Swapping residues in a minibinder against a Microviridae nonstructural protein

The target is a nonstructural protein from an unclassified member of the Microviridae, possibly a single domain of it. Every structure and outcome here is a prediction, and none rests on a binding measurement.

Target sequence: MILTIVATRDIKANAFAQPQFVQNIGHYMRAFSDEVNRKDENNLLWKHPEDFEIYELGKYDDNTAEFILHDKPKQLGVATNYVITKQ

Starting design, a 93-residue minibinder: SKSASEIAREFVRFLAENGDDPSGNPEAERLMAELAREMGPIGEEEVRFVDEDGNEQTQPRVDALFYLTLKHPGLLRRFLRELAERLEEAERQ

Folding the sequences together gives this model.
Amino acid sequence: MILTIVATRDIKANAFAQPQFVQNIGHYMRAFSDEVNRKDENNLLWKHPEDFEIYELGKYDDNTAEFILHDKPKQLGVATNYVITKQ
Amino acid sequence: SKSASEIAREFVRFLAENGDDPSGNPEAERLMAELAREMGPIGEEEVRFVDEDGNEQTQPRVDALFYLTLKHPGLLRRFLRELAERLEEAERQ
């Protein structure tokens, strides 16, 4: 199975969080969009979307343990662009 | 405020005018997020699409929207037109 390697970047800290390995990147990004808009005082994506970006680092084959990394992190999205202000 | 079908048509126009890969574009990301939230039950209907390896997949429309925008933008405009038509049908009921 080929997994997509994703990591959130905290712009203020200039650091990437621990990567996640996801089977379905479309579903993952839907969940990311939902999380940006989920009101919760403990949810930093909602509280401070301006601090976060999401990147794809590459692929991982769980049959061979091979990593196929991009030359550079590929930006998948900027959290502020997912904020839905209509409500 | 815009209906889901209007947002889908706006996204089609955006792609036609910009002709480019929409990934990372702020306007495309906003349209994608707004459309995903406005689709309602239509977003959970399954559709077939082609993944980046050329294989057919079957997933909810909302998951397909995010995938095609990021990984297969050449199919996105047709997908959005079909989605807009489905949404217009639902909105007439």

The binder sits on the target mainly through two helices. Helix 2 lays P26, E29, M32, A33 and R37 along the target's N81, Y82 and I84. Helix 3 sets V62, D63, F66, Y67, L70 and K71 against the target helix that runs from I25 through S33. Each round makes its swaps on the parent, the best design so far, and is compared with it.

Round 1 tries G24A and E29Y, and the predicted effect is neutral. Binder position 24, in a loop, has no lasting contact either way. E29 lies against the target's G77, N81 and Y82 and hydrogen bonds to N81 and the V78 backbone, whereas tyrosine only rests on N81. The contacts do not explain why this costs so little. The parent stays.

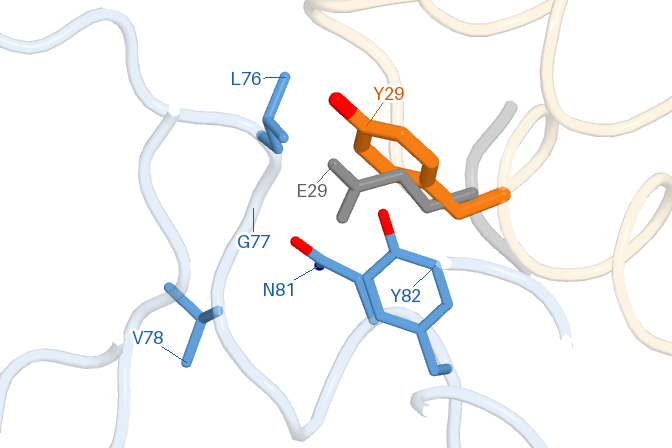
E29Y near the target's V78, N81 and Y82, with the old side chain gray, the new one orange and target residues blue. The close-ups each come from a single predicted structure, whose polar contacts are dashed; some don't hold up in repeat predictions, and the text doesn't count them.

In round 2, V62Y is expected to give a weaker binder and is dropped. Both side chains lean on the target's R30 from helix 3, but elsewhere the binder's E29 loses its backbone hydrogen bond and E52 its salt bridge to the target's K59. The large ring may shift how the binder sits.

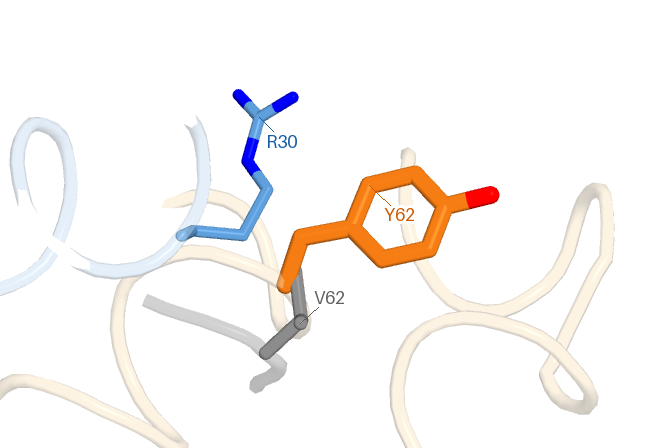
V62Y beside the target's R30.

Round 3 pairs E34G with Y67P, and the modelled interface deteriorates sharply. The parent's E34 only grazes the target's I84 and its Y67 covers I25, but the variant cannot be placed reliably. Glycine and proline both tend to destabilize helices, so either could be responsible. Neither is kept.

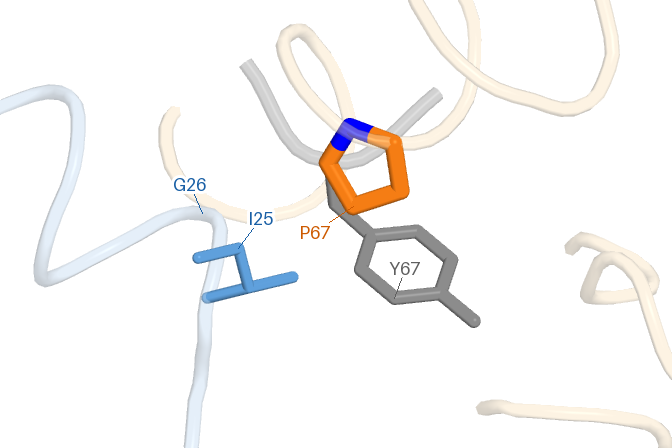
Y67P with the target's I25 and G26.

Round 4 brings Y67K and K71R, a pair predicted to be harmful. Arginine reproduces what K71 does, touching the target's I25 and forming a salt bridge with E56 near the like charges of K59 and K74. Lysine at 67 leaves I25 and scarcely reaches G26. Lost aromatic packing seems the likelier cause, and the parent stands.

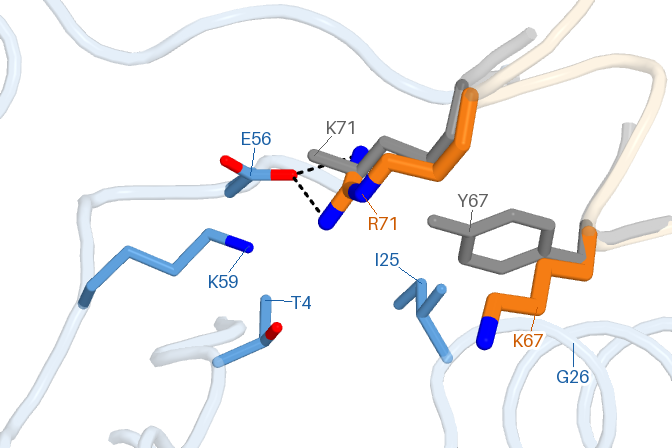
Y67K and K71R near the target's I25, G26, E56 and K59.

With E29Q and F66Y in round 5, the modelled interface deteriorates. Glutamine keeps the hydrogen bond to the target's N81 and trades the V78 backbone for that of L76. Tyrosine keeps the hold F66 has on the target's G26, M29, R30 and S33, reaches Y82 and hydrogen bonds to S33. The contacts offer no clear culprit, and both swaps are discarded.

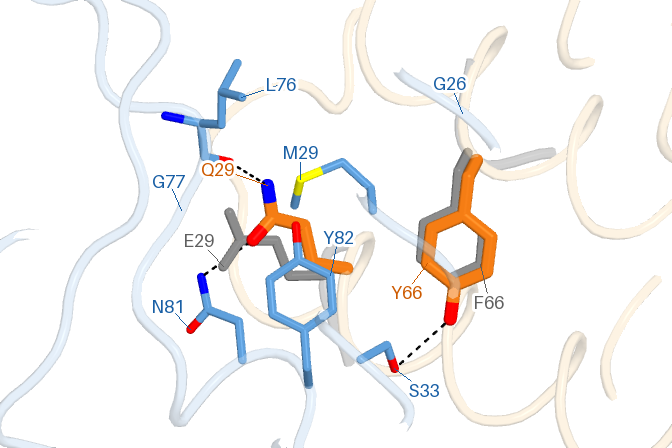
E29Q and F66Y among the target's M29, S33, L76, N81 and Y82.

Round 6 combines E34Q and V62A, and the result is expected to be a stronger binder. Glutamine brushes the target's I84 as lightly as glutamate did, alanine still meets the target's R30, and the binder's E52 salt bridge disappears. Removing a charge or trimming bulk could each help, but the contacts do not say which. This becomes the parent.

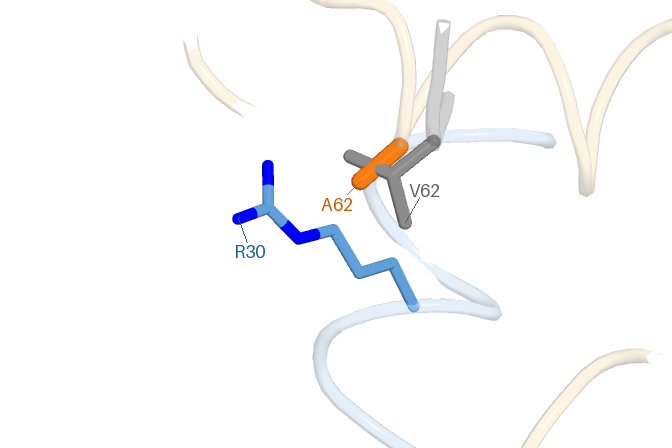
V62A against the target's R30.

E29F, in round 7, is predicted to be harmless but no help. Phenylalanine rests on the target's N81 and Y82 without glutamate's hydrogen bond to N81, while the binder's A33 and Q34 settle onto I84. Nonpolar contact may offset the lost bond. The parent is unchanged.

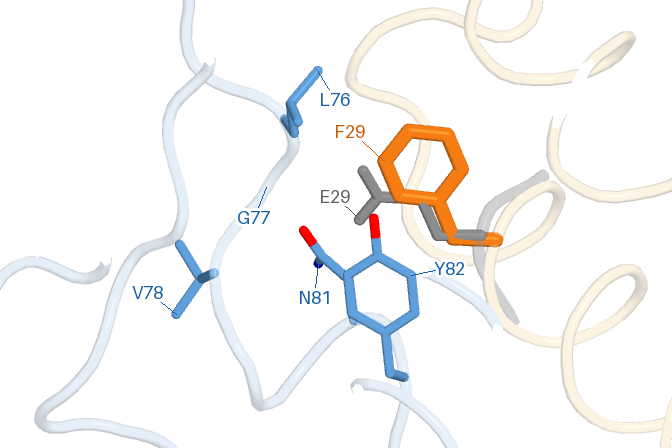
E29F beside the target's N81 and Y82.

Round 8 tests Q34F, and the modelled interface holds level. The ring lies against the target's I84, which glutamine only skims. Extra hydrophobic contact here is apparently not enough to matter, so Q34 stays.

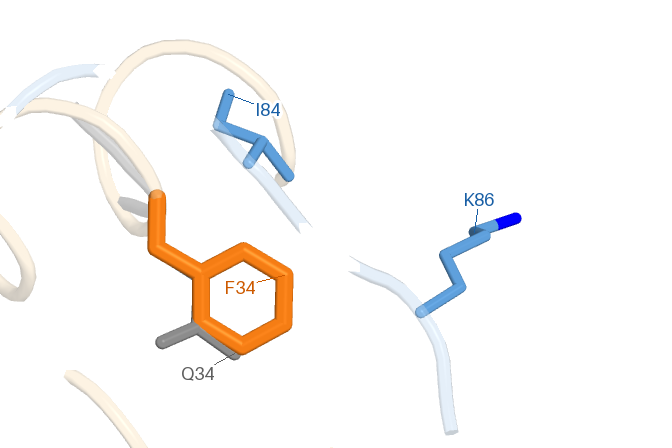
Q34F near the target's I84 and K86.

Round 9 makes M32Y, which is predicted to be very harmful. The parent's M32 reaches from helix 2 to the target's Y82, and with tyrosine no dependable binding arrangement emerges. A flexible methionine probably fits a space that a rigid, hydroxyl-tipped ring cannot. M32 is retained.

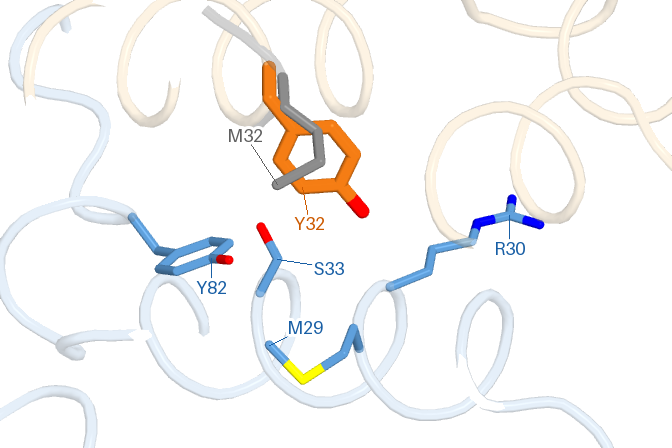
M32Y laid onto the parent's pose, with the target's M29, S33 and Y82.

In round 10, E29Q alone leaves the modelled interface about as good as before and is not adopted. Glutamine preserves the contacts with the target's N81 and Y82 and adds a hydrogen bond to the L76 backbone. This points to F66Y as the trouble in round 5, although the parent has since changed.

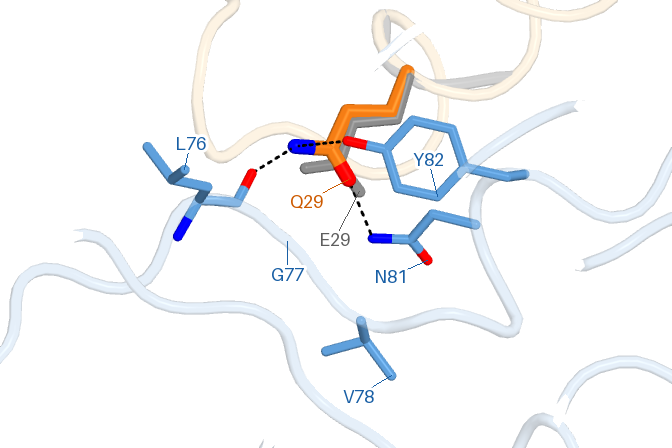
E29Q with the target's L76, N81 and Y82.

Round 11 introduces R37H, and the modelled interface improves. In this comparison both arginine and histidine lie against the target's I84. With histidine, the binder's R30 gains a hydrogen bond to N81, and Q34 gains one to the T85 backbone. A shorter, largely uncharged side chain may let helix 2 seat better along this stretch. The variant is the new parent.

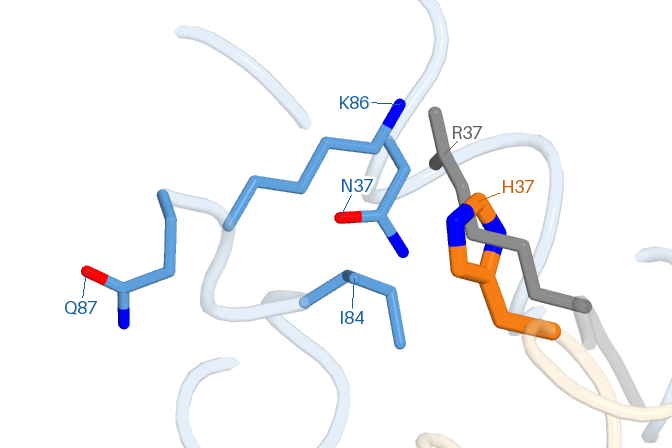
R37H near the target's N37, I84 and K86.

A33D, in round 12, is expected to make a much weaker binder. Aspartate still touches the target's Y82 and hydrogen bonds to S33, and the binder's H37 finds the target's D34. However, the binder's E29 comes away from G77, V78 and Y82. A charge in alanine's close quarters is probably costly to bury and displaces the helix. The swap is rejected.

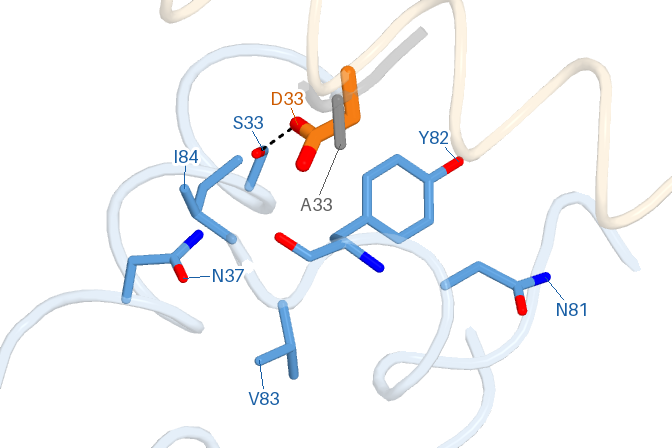
A33D among the target's S33, N37, Y82 and I84.

Round 13 joins E44Q to A62P, and the pair is predicted to be severely harmful. The binder's loop residue E44 loses its salt bridge to the target's R30, and proline hardly reaches that same arginine. Helix 2 also loses links to the target's N81, Y82 and T85, though L70 picks up L76. The missing charge, a distorted helix 3 or both could be to blame. The parent remains.

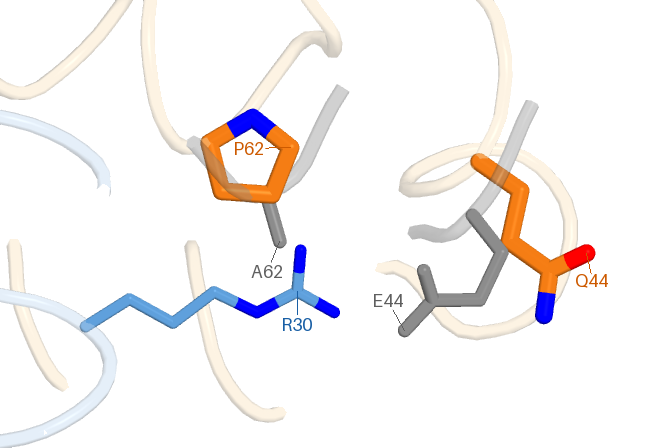
E44Q and A62P around the target's R30.

Under E29R and F66L in round 14, the modelled interface deteriorates badly. Arginine turns toward the target's L76, keeping Y82 but leaving N81. Leucine holds the target's G26, M29 and R30 but falls short of S33 and Y82, so it seems to underfill the space between them. The two effects cannot be separated, and neither swap is carried forward.

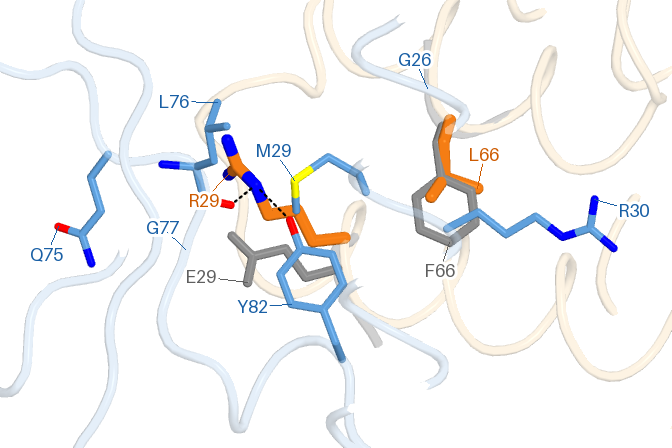
E29R and F66L with the target's M29, R30, L76 and Y82.

Round 15 tries A62E with L70K, giving what is expected to be a far weaker binder. In the parent, A62 meets the target's R30 and L70 covers its M29, while the variant has no trustworthy placement. Lysine would put a charge against a hydrophobic methionine, a plausible cause. Both are dropped.

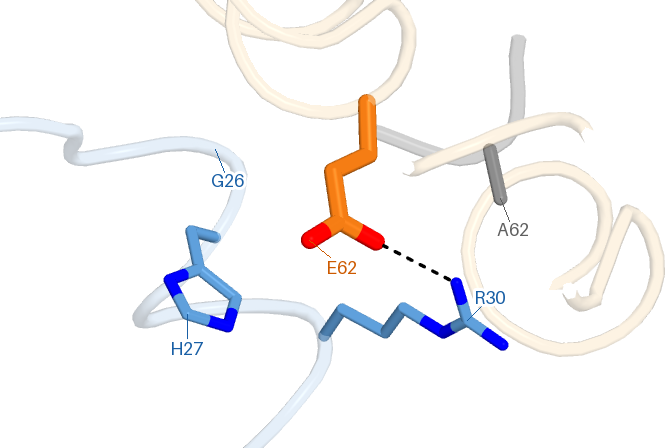
A62E near the target's G26, H27 and R30.

In round 16, A62E and F66Y together are predicted to be harmful. Glutamate forms a salt bridge with the target's R30 but sits near the like charge of D34, and tyrosine again adds its hydrogen bond to S33. The complex holds together with E62, which casts more suspicion on L70K in round 15. The parent is kept.

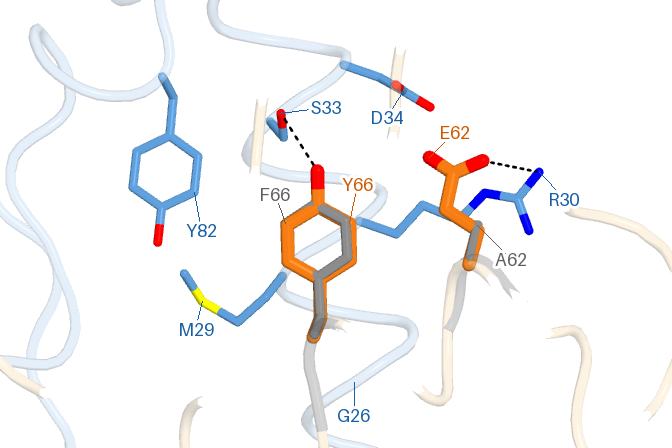
A62E and F66Y by the target's R30, S33, D34 and Y82.

Round 17 makes Q34E and F66Y, and the modelled interface deteriorates. Glutamate gives up glutamine's hydrogen bonds to the target's T85 and most of its contact with I84. Tyrosine bonds to S33 as before, yet every variant carrying it has fared worse, perhaps because its hydroxyl is crowded or costly to strip of water. Q34E may add to the loss, and neither swap survives.

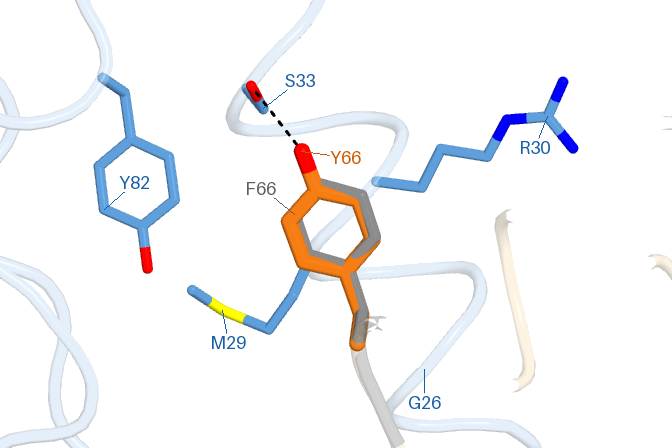
F66Y among the target's G26, M29, R30, S33 and Y82.

F66L and L70A, in round 18, are expected to yield a much weaker binder. Both parent residues bear on the target's M29, and with both shortened the binder finds no reliable position. L66 still allowed a defined complex in round 14, so shrinking L70 as well probably removes too much hydrophobic surface. The parent stands.

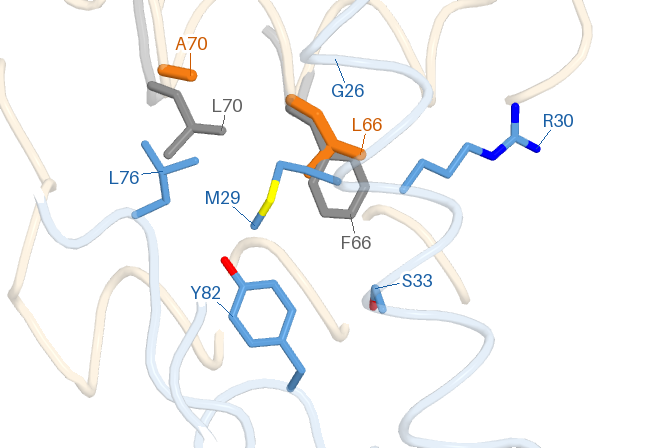
F66L and L70A laid onto the parent's pose, with the target's M29, L76 and Y82.

Round 19 pairs E29M with R81E, and the change is predicted to be helpful. Methionine lies against the target's N81 and Y82 without glutamate's hydrogen bonds. Binder position 81, in helix 4, makes no persistent contact before or after. The binder's R30 now bonds to N81 backbone to backbone in place of its earlier contacts there, Q34 rests on T85, and E52 regains K59. A flexible nonpolar chain may suit Y82, but R81E could act through overall charge or the fold, so neither gets sole credit. Both are kept.

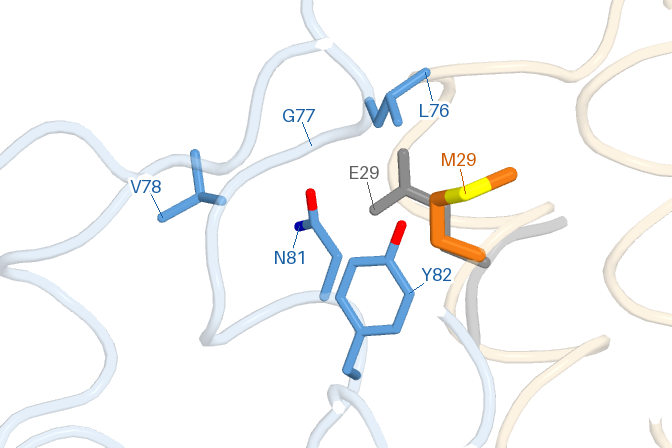
E29M against the target's N81 and Y82.

This design is the best of the run. It differs from the start by E29M, E34Q, R37H, V62A and R81E, has a confidently modelled interface, and is expected to be a much stronger binder.

Final design: SKSASEIAREFVRFLAENGDDPSGNPEAMRLMAQLAHEMGPIGEEEVRFVDEDGNEQTQPRADALFYLTLKHPGLLRRFLEELAERLEEAERQ

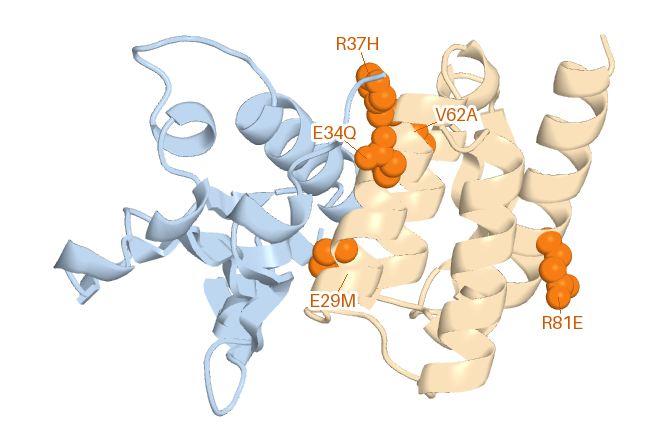
The final complex, with the target pale blue, the binder pale orange and the side chains that differ from the start as orange spheres.

The predictions favor a binder that covers the target's I25, M29 and Y82 with well-fitted nonpolar side chains. On helix 3, that means phenylalanine at 66, leucine at 70 and tyrosine at 67. On helix 2, it means methionine at 32 and a small, uncharged residue at 33. Position 29 is more tolerant, with methionine in the best design, while histidine at 37 and glutamine at 34 suit the target's I84 and T85.

Around the target's R30, the favored design has a small residue at 62 and acids at 44 and 63. It also pairs E52 with the target's K59 and K71 with E56, although most of these charges are never tested alone. The predictions argue against tyrosine at 32 or 62 and aspartate at 33. From paired swaps, they also caution against replacing F66, putting proline in helix 3, shortening L70, or placing lysine at 67 or 70. In these models, an added hydrogen bond or salt bridge does not reliably make up for a poorer fit.